Q: How can a small protein grip a surface of mostly leucines, isoleucines and phenylalanines, which offer no side-chain hydrogen bonds, with a few charges at the edge? That is the problem posed by this site on demethylmenaquinone methyltransferase from the Cyanobacteriota/Melainabacteria group.

The target sequence is: MNFSKSPHLIQKMFDTIAERYDFNNNLISLGLHKKIKELAIKKLKLNENSKILDLCTGTGDIAFFLKRKYPDASVIGIDFSSEMLKIAKQKNNSDINFQKADCTNLPFDDNSFDLCTISFGLRNIENQGSALKEIYRVLKKGGIFMHLDFGKSSNFADKIFDLLVPPMVKIFYKNSIPYDYLLESKKTFKSPDELIKTFENHGFKFERRHDFLFGVISSQIMKK

The starting 63-residue minibinder is: MSPEQIVILMIIAIYKAYAKAVRGSPGGSEESEDEEELLPVFREFLMKLLEDNPELREAAENL

Computed backbone of the complex, before any changes:
Amino acid sequence: MNFSKSPHLIQKMFDTIAERYDFNNNLISLGLHKKIKELAIKKLKLNENSKILDLCTGTGDIAFFLKRKYPDASVIGIDFSSEMLKIAKQKNNSDINFQKADCTNLPFDDNSFDLCTISFGLRNIENQGSALKEIYRVLKKGGIFMHLDFGKSSNFADKIFDLLVPPMVKIFYKNSIPYDYLLESKKTFKSPDELIKTFENHGFKFERRHDFLFGVISSQIMKK
Amino acid sequence: MSPEQIVILMIIAIYKAYAKAVRGSPGGSEESEDEEELLPVFREFLMKLLEDNPELREAAENL
Repeated sequence: MNFSKSPHLIQKMFDTIAERYDFNNNLISLGLHKKIKELAIKKLKLNENSKILDLCTGTGDIAFFLKRKYPDASVIGIDFSSEMLKIAKQKNNSDINFQKADCTNLPFDDNSFDLCTISFGLRNIENQGSALKEIYRVLKKGGIFMHLDFGKSSNFADKIFDLLVPPMVKIFYKNSIPYDYLLESKKTFKSPDELIKTFENHGFKFERRHDFLFGVISSQIMKK
Repeated sequence: MSPEQIVILMIIAIYKAYAKAVRGSPGGSEESEDEEELLPVFREFLMKLLEDNPELREAAENL
């Protein structure tokens, strides 16, 4: 393939890759996120009659895994998207309560839940501080907050990027290129340590961290 | 090669590096068991991508 050295063609190719095949979104479409959610829930130890709130529940994956592990638990899944909740309700063959709610103003009393979970959702909330205050408020004392999301880019992800970029530049740009441009577009994720500090500033105490895919995805288990 | 095929080649390379890291890790830890459970899920998705892009199978050998 003989690529023109036109800046417009190069930009179009990067835009196409970003739109269709964002690596982080591809992890979600791979089903790896479902397996990671299952593995993260395996780390939890709750009483069978626990009260559980899954925030940003989407189509309900976490809520279903929690109900499977704890059949006697009371599970509520919330999301702001009526369309996502419709899918969750259609899949639901259990007594999970899926309802519409705003994570920054939860319709629940103080000290109501033994566990609050949020997966792949917190960074999409505009006022994250308000959401964390509400999660802290509705948790019982000694209750658990589990956050699961992309973490700091690991040495693994950096090594993969370094492995791929030079051959791609040679194949598609013939020269050099904007290798400096590609370096500037390196992924930036908050580290698990930065997230733990943020949660501690909201009153949580750190209990444990679990890394998946060598740190590309991380869970933080916090306690009220 | 189409931009779509370029992205699939990137995914293949990522999988190979990941599989090598999992195989090279010390066994017996909770973390290593988690990675061993994730590896076949990743492989299965890659195989589905190759069904639609058979010309890329040589790049994917040794999956």

A: The binder presents two helices. The first lies against target Phe156, Ile160, Leu164 and Met168. The second covers target Leu32, Ile36 and Leu39 and pairs acidic side chains with nearby lysines. Both reach the target loop bearing Leu213 and Phe214. Every structure and binding outcome here is computed, not measured.

Q: How does the V7S/A17L/V41L mutant fare against the starting design?

A: It is predicted to fare worse. Originally, binder Val7 touches target Ile17, Ala17 meets target Phe156 and Ile160, and Val41 meets target Leu32 and Lys35. The leucines might crowd those spots, but the mutant has no reliable pose to confirm it.

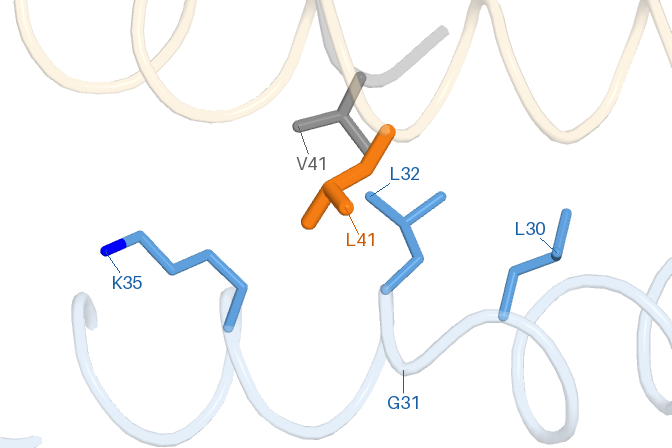
V41L beside target Leu30, Gly31, Leu32 and Lys35, with the old side chain gray, the new one orange and target residues blue. Only one of the repeated predictions is pictured each time, with dashes for its possible hydrogen bonds; the text counts only contacts that most of the models share.

Q: Does I14F/A17Y/E31K gain or lose affinity?

A: It loses predicted affinity. Binder Ile14 and Ala17 both rest on target Ile160, where two aromatic rings may be too bulky, while Glu31 only grazes target Asp211. The mutant's placement is uncertain, so crowding remains a guess.

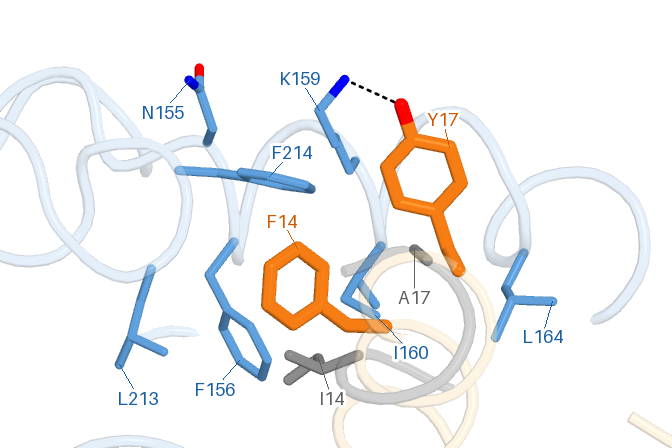
I14F and A17Y near target Phe156, Ile160 and Leu164.

Q: Is E4F/V7A/I14M a stronger or weaker binder?

A: Weaker, by prediction. Binder Glu4 hardly reaches target Arg20 and Tyr21, while Val7 and Ile14 make hydrophobic contacts that a short alanine and a flexible methionine might not preserve. The new contacts cannot be assigned.

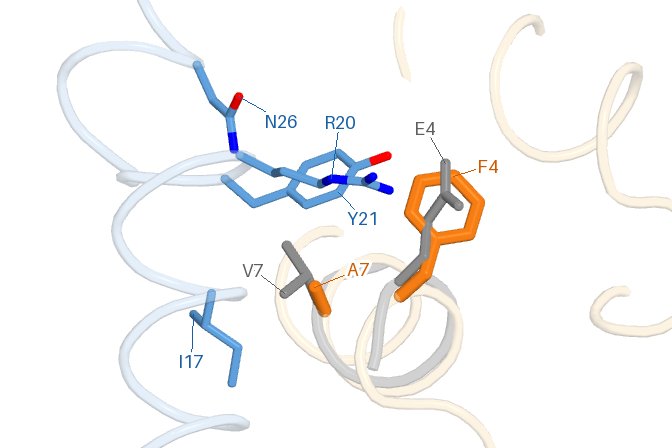
E4F and V7A, laid onto the earlier design's pose, near target Ile17, Arg20 and Tyr21.

Q: Is A21S/E31Q/E35H a stronger binder?

A: No, it is expected to be far weaker. Binder Ala21 touches target Phe214, and Glu35 hydrogen-bonds to the backbone of target Leu213 and Phe214. Disturbing that loop contact is a plausible cost, though no trustworthy pose emerges.

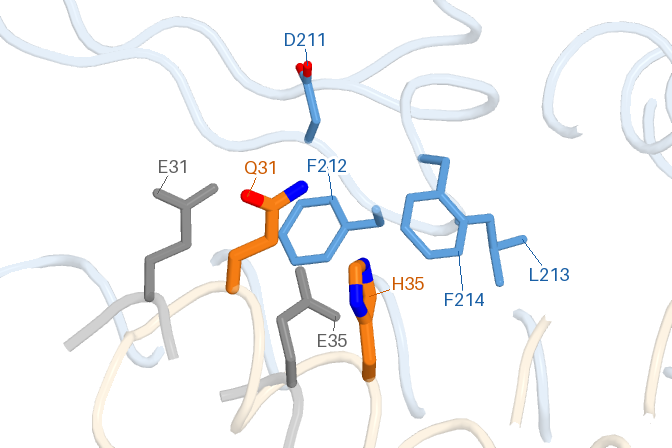
E35H and E31Q beside target Asp211, Phe212, Leu213 and Phe214.

Q: Does M1L/I14L strengthen binding?

A: No, modelled binding gets weaker. Binder Met1 only brushes target Phe172, so suspicion falls on Ile14, which contacts target Ile160. Leucine is the same size but branches differently; with the pose unresolved, a poorer fit is only an inference.

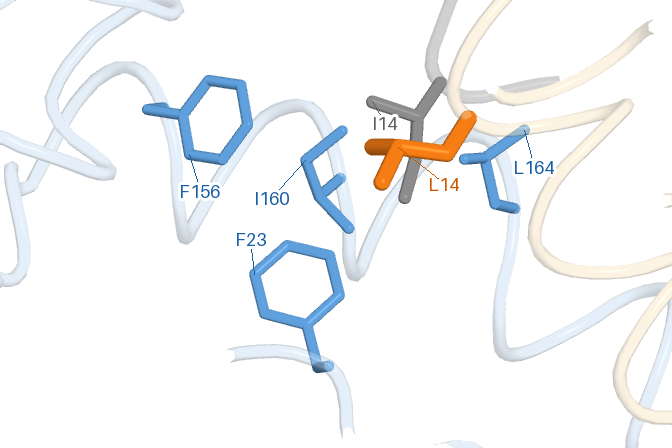
I14L near target Phe156, Ile160 and Leu164.

Q: How does P3Y/S25Y fare?

A: Far worse, in the prediction. Binder Pro3 has no lasting target contact, and Ser25 just skims target Phe214. The tyrosines cannot be placed with confidence, and the old contacts do not explain so large a drop.

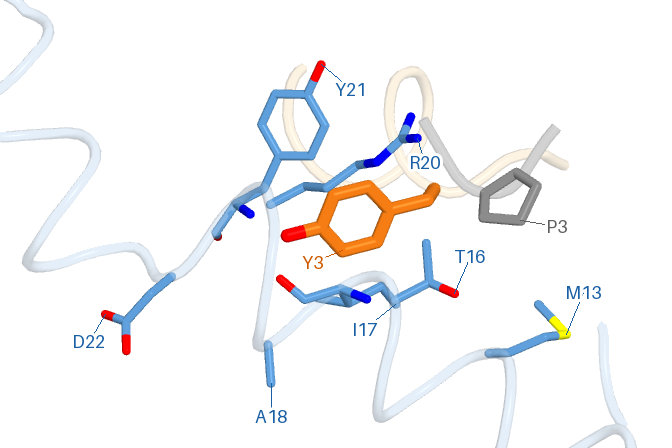
P3Y, laid onto the earlier design's pose, near target Ile17, Arg20 and Tyr21.

Q: Does E4A/I6V gain or lose affinity?

A: It loses computed affinity. Binder Glu4 makes little contact, whereas Ile6 lies against target Met168 and Phe172. Valine, one carbon shorter, may reach them less well, but there is no dependable pose to check.

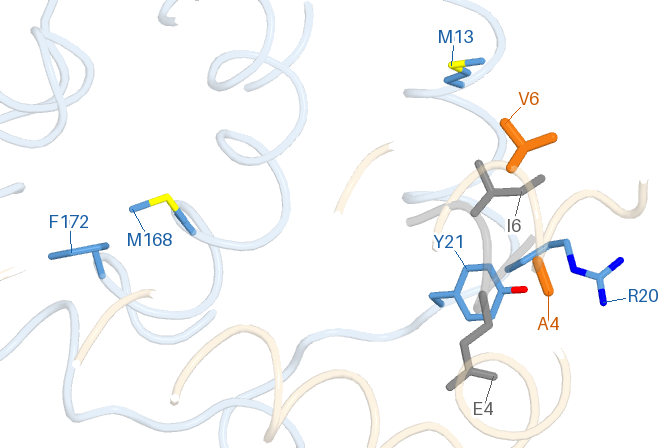
I6V and E4A near target Arg20, Tyr21, Met168 and Phe172.

Q: Is I6Q/V7F/L38I stronger or weaker?

A: Stronger, as modelled, and it becomes the best design so far. The binder shifts: Gln6 gives up the old isoleucine's contacts, while Phe7 moves from target Ile17 to Met168, whose sulfur-containing side chain suits an aromatic partner. Ile38 keeps target Leu32, Ile36, Leu39 and Phe212 but releases Lys35 and Leu213. Binder Pro3 gains target Ile171 and binder Phe45 gains target Gly31, while binder Ala13 and Ala17 lose contacts. The overall reseating may matter more than any one substitution.

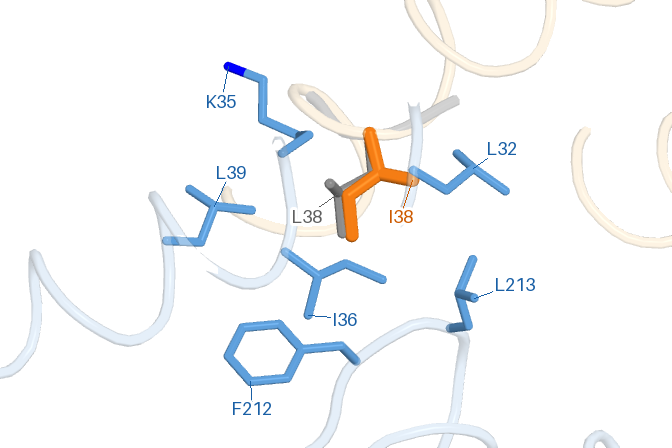
L38I among target Leu32, Ile36, Leu39 and Phe212.

Q: Is S25L/E31R a stronger binder than that design?

A: Yes, it is predicted to be stronger, and both substitutions carry forward. Binder Leu25 settles against target Phe214, which serine scarcely reached. Binder Glu31 sat near target Asp211, a like charge; Arg31 removes that pairing and also leans on Phe214. Better coverage of the ring and less repulsion could both help.

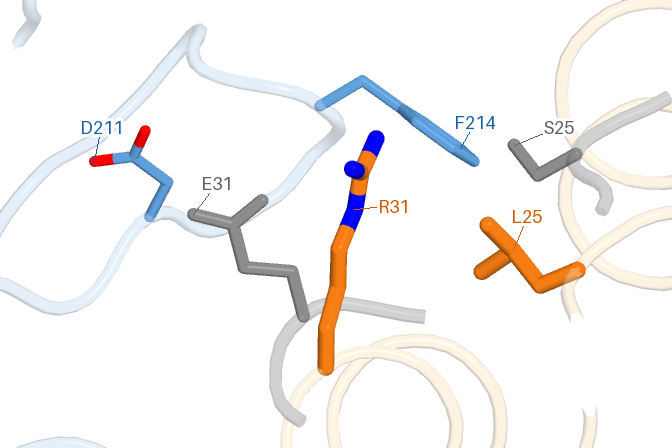
E31R and S25L beside target Asp211 and Phe214.

Q: Does M10N/K16R/A21M strengthen binding?

A: Yes, it strengthens predicted binding and is now the best design so far. Binder Met10 had only glancing contacts after the shift, whereas Asn10 hydrogen-bonds to the backbone of target Leu163: even a greasy helix offers polar main-chain atoms. Binder Met21 spans target Phe156 and Phe214, where alanine reached only the latter. Position 16 stays off the interface. Binder Ile11 also gains target Leu30, and binder Ile14 and Tyr18 gain target Phe156, though binder Phe7 leaves target Pro167. The credit cannot be divided.

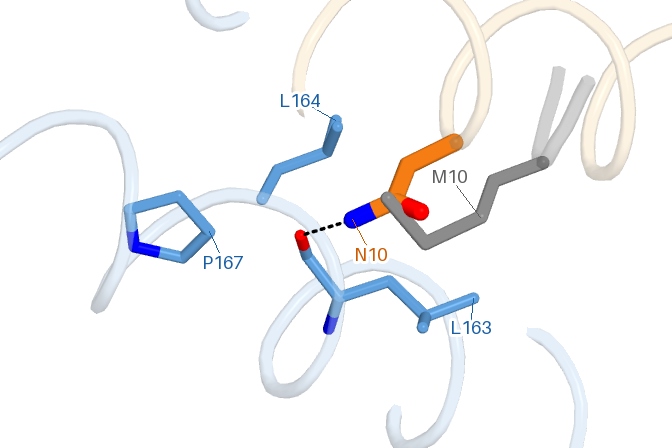
M10N beside target Leu163, Leu164 and Pro167.

Q: How does V22I/E30D/E37F fare against the best design so far?

A: It is expected to fare worse. Binder Ile22 keeps valine's contact with target Phe214, but the shorter Asp30 loses the salt bridge to target Lys43. Binder Phe37 still touches target Leu39 yet forfeits the bridges to target Lys35 and Lys42. The Asn10 hydrogen bond also disappears. These lost polar links probably explain the decline.

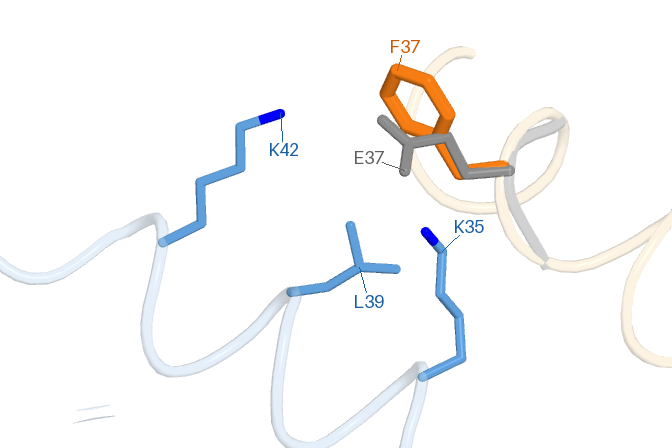
E37F beside target Lys35, Leu39 and Lys42.

Q: Does Y18M/F42M/F45I gain or lose affinity?

A: It loses a great deal of predicted affinity. Binder Met18 retains tyrosine's partners, target Phe156, Leu213 and Phe214. However, binder Met42 keeps target Leu32 without Leu30, and binder Ile45 trades target Leu30 and Gly31 for Ile28. Binder Phe7, Ile11 and Ile14 each shed a contact too. Broad rings seem to fill this surface better than aliphatic chains.

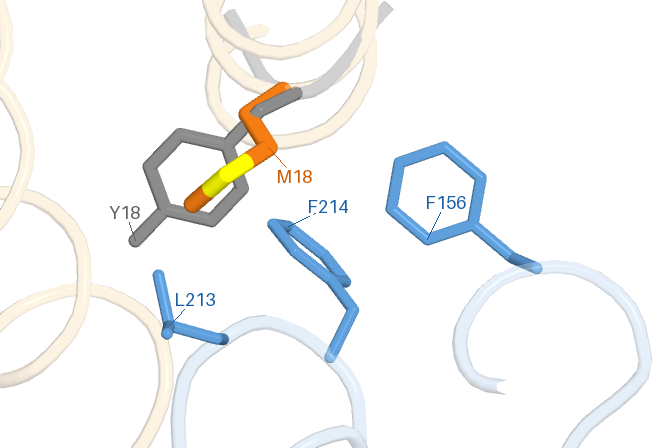
Y18M beside target Phe156, Leu213 and Phe214.

Q: Is Y18M/F45I alone stronger or weaker than the best design so far?

A: Weaker in the model, though less severely. Binder Met18 loses target Phe156, and binder Ile45 touches target Ile28, Gly31 and Leu32 but not Leu30. Binder Glu4 gains a salt bridge to target Arg20, while binder Phe7 leaves target Leu27 and Ile171. Only F42M separates these two mutants, which suggests that Phe42 matters, at least in this background.

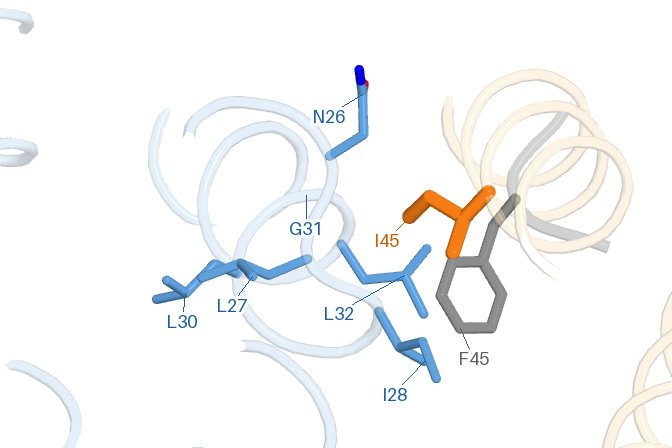
F45I near target Ile28, Leu30, Gly31 and Leu32.

Q: Is F7E/M21G/E35R a stronger binder?

A: No, it is predicted to bind about as well, and it is not kept. Binder Phe7 had nestled among target Leu27, Leu164, Met168 and Ile171; Glu7 instead touches target Pro167 and forms a salt bridge with Lys170. Binder Gly21 and Arg35 lose their hold on the target, and the Asn10 hydrogen bond goes. The binder shifts, bringing its Ile11 onto target Leu164 and its Glu30 onto target Asp211 and Phe212. That may compensate, but the contacts do not fully explain the tie.

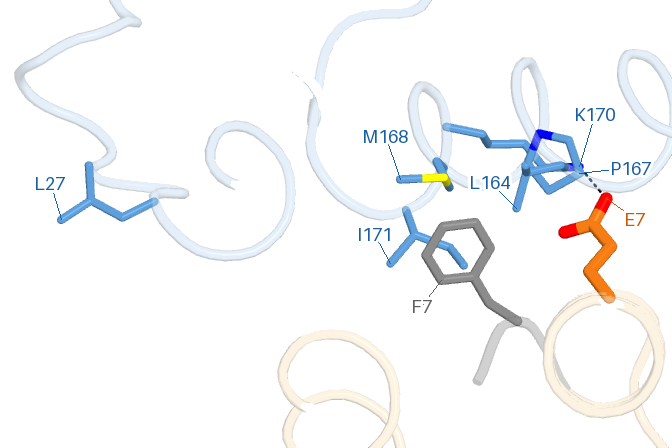
F7E near target Leu164, Pro167, Met168, Lys170 and Ile171.

Q: Does I38F/F45T strengthen binding?

A: No, computed binding gets much weaker. Binder Phe38 keeps all of isoleucine's partners and adds target Lys35, while the small, polar Thr45 exchanges target Leu30 and Gly31 for Leu27. Binder Ile11 and Phe42 also lose target Leu30. Uncovering that leucine is a likely cost, although Phe38 may also be too bulky.

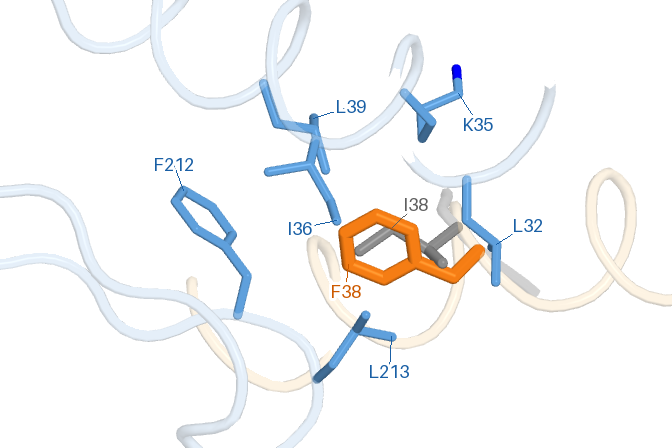
I38F among target Leu32, Lys35, Ile36, Leu39, Phe212 and Leu213.

Q: How does Y18W/D34F/F42I fare?

A: Far worse, by prediction, with a shifted pose. The larger binder Trp18 keeps target Leu213 but swaps Phe156 and Phe214 for Leu30 and Ala157. Binder Phe34 moves onto target Leu213 and Phe214, abandoning aspartate's salt bridge to target Lys43, which binder Glu33 picks up. Binder Ile42 retains target Leu30 and Leu32, while binder Phe7 and Ile14 lose contacts. The new rings may push the helices out of position.

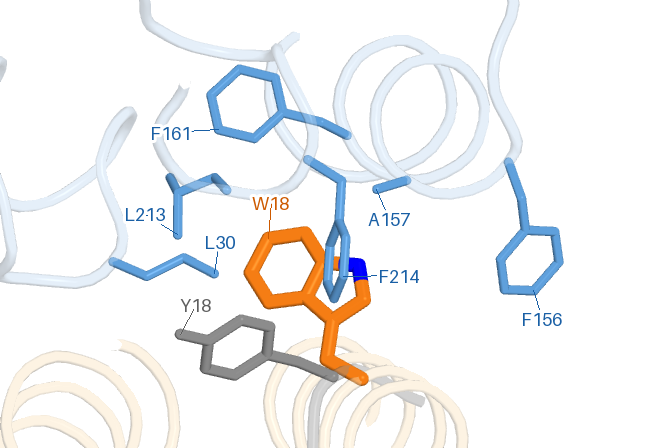
Y18W near target Leu30, Phe156, Ala157, Leu213 and Phe214.

Q: Which design is best overall?

A: The one combining I6Q/V7F/L38I, S25L/E31R and M10N/K16R/A21M. It is predicted to bind far better than the start, with a confidently modelled interface.

Its sequence is: MSPEQQFILNIIAIYRAYAKMVRGLPGGSERSEDEEEILPVFREFLMKLLEDNPELREAAENL

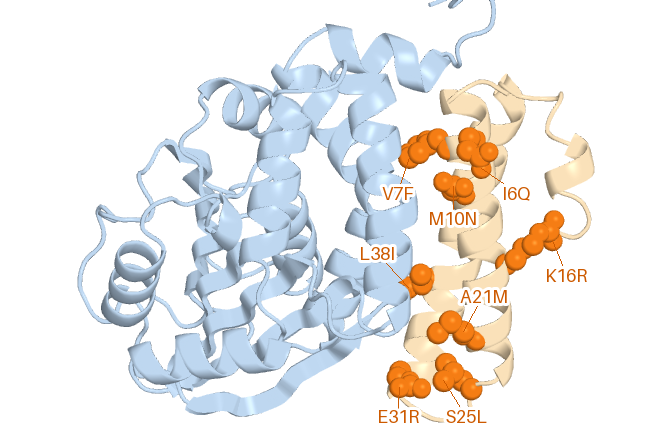
The final complex, with the target pale blue, the binder pale orange and side chains that differ from the start as orange spheres.

Q: What does this target want from a binder?

A: The predictions favor a fitted hydrophobic face with polar anchors, though substitutions came in groups, so individual roles are inferred. On the binder's first helix, they favor Ile14 against target Phe156, Ile160, Leu163 and Leu164, and Asn10 bonded to the backbone of target Leu163. Binder Tyr18, Met21, Val22 and Leu25 supply aromatic and aliphatic cover for target Phe214. Binder Phe7 fills the patch around target Met168, although a mutant lacking Phe7, Met21 and Glu35 does about as well in another pose.

On the second helix, the predictions favor a branched aliphatic Ile38 against target Leu32, Ile36 and Leu39, and aromatic Phe42 and Phe45 over target Leu30. Acidic binder Glu30, Asp34 and Glu37 pair with target Lys35, Lys42 and Lys43, while binder Glu35 holds the backbone of target Leu213 and Phe214.

They argue against an acid facing target Asp211, against shortening the lysine-facing acids or replacing them with rings, and against giving up the binder's aromatics at 18, 42 and 45. Added bulk needs care too, since mutants with extra hydrophobic surface often do worse when existing contacts slip.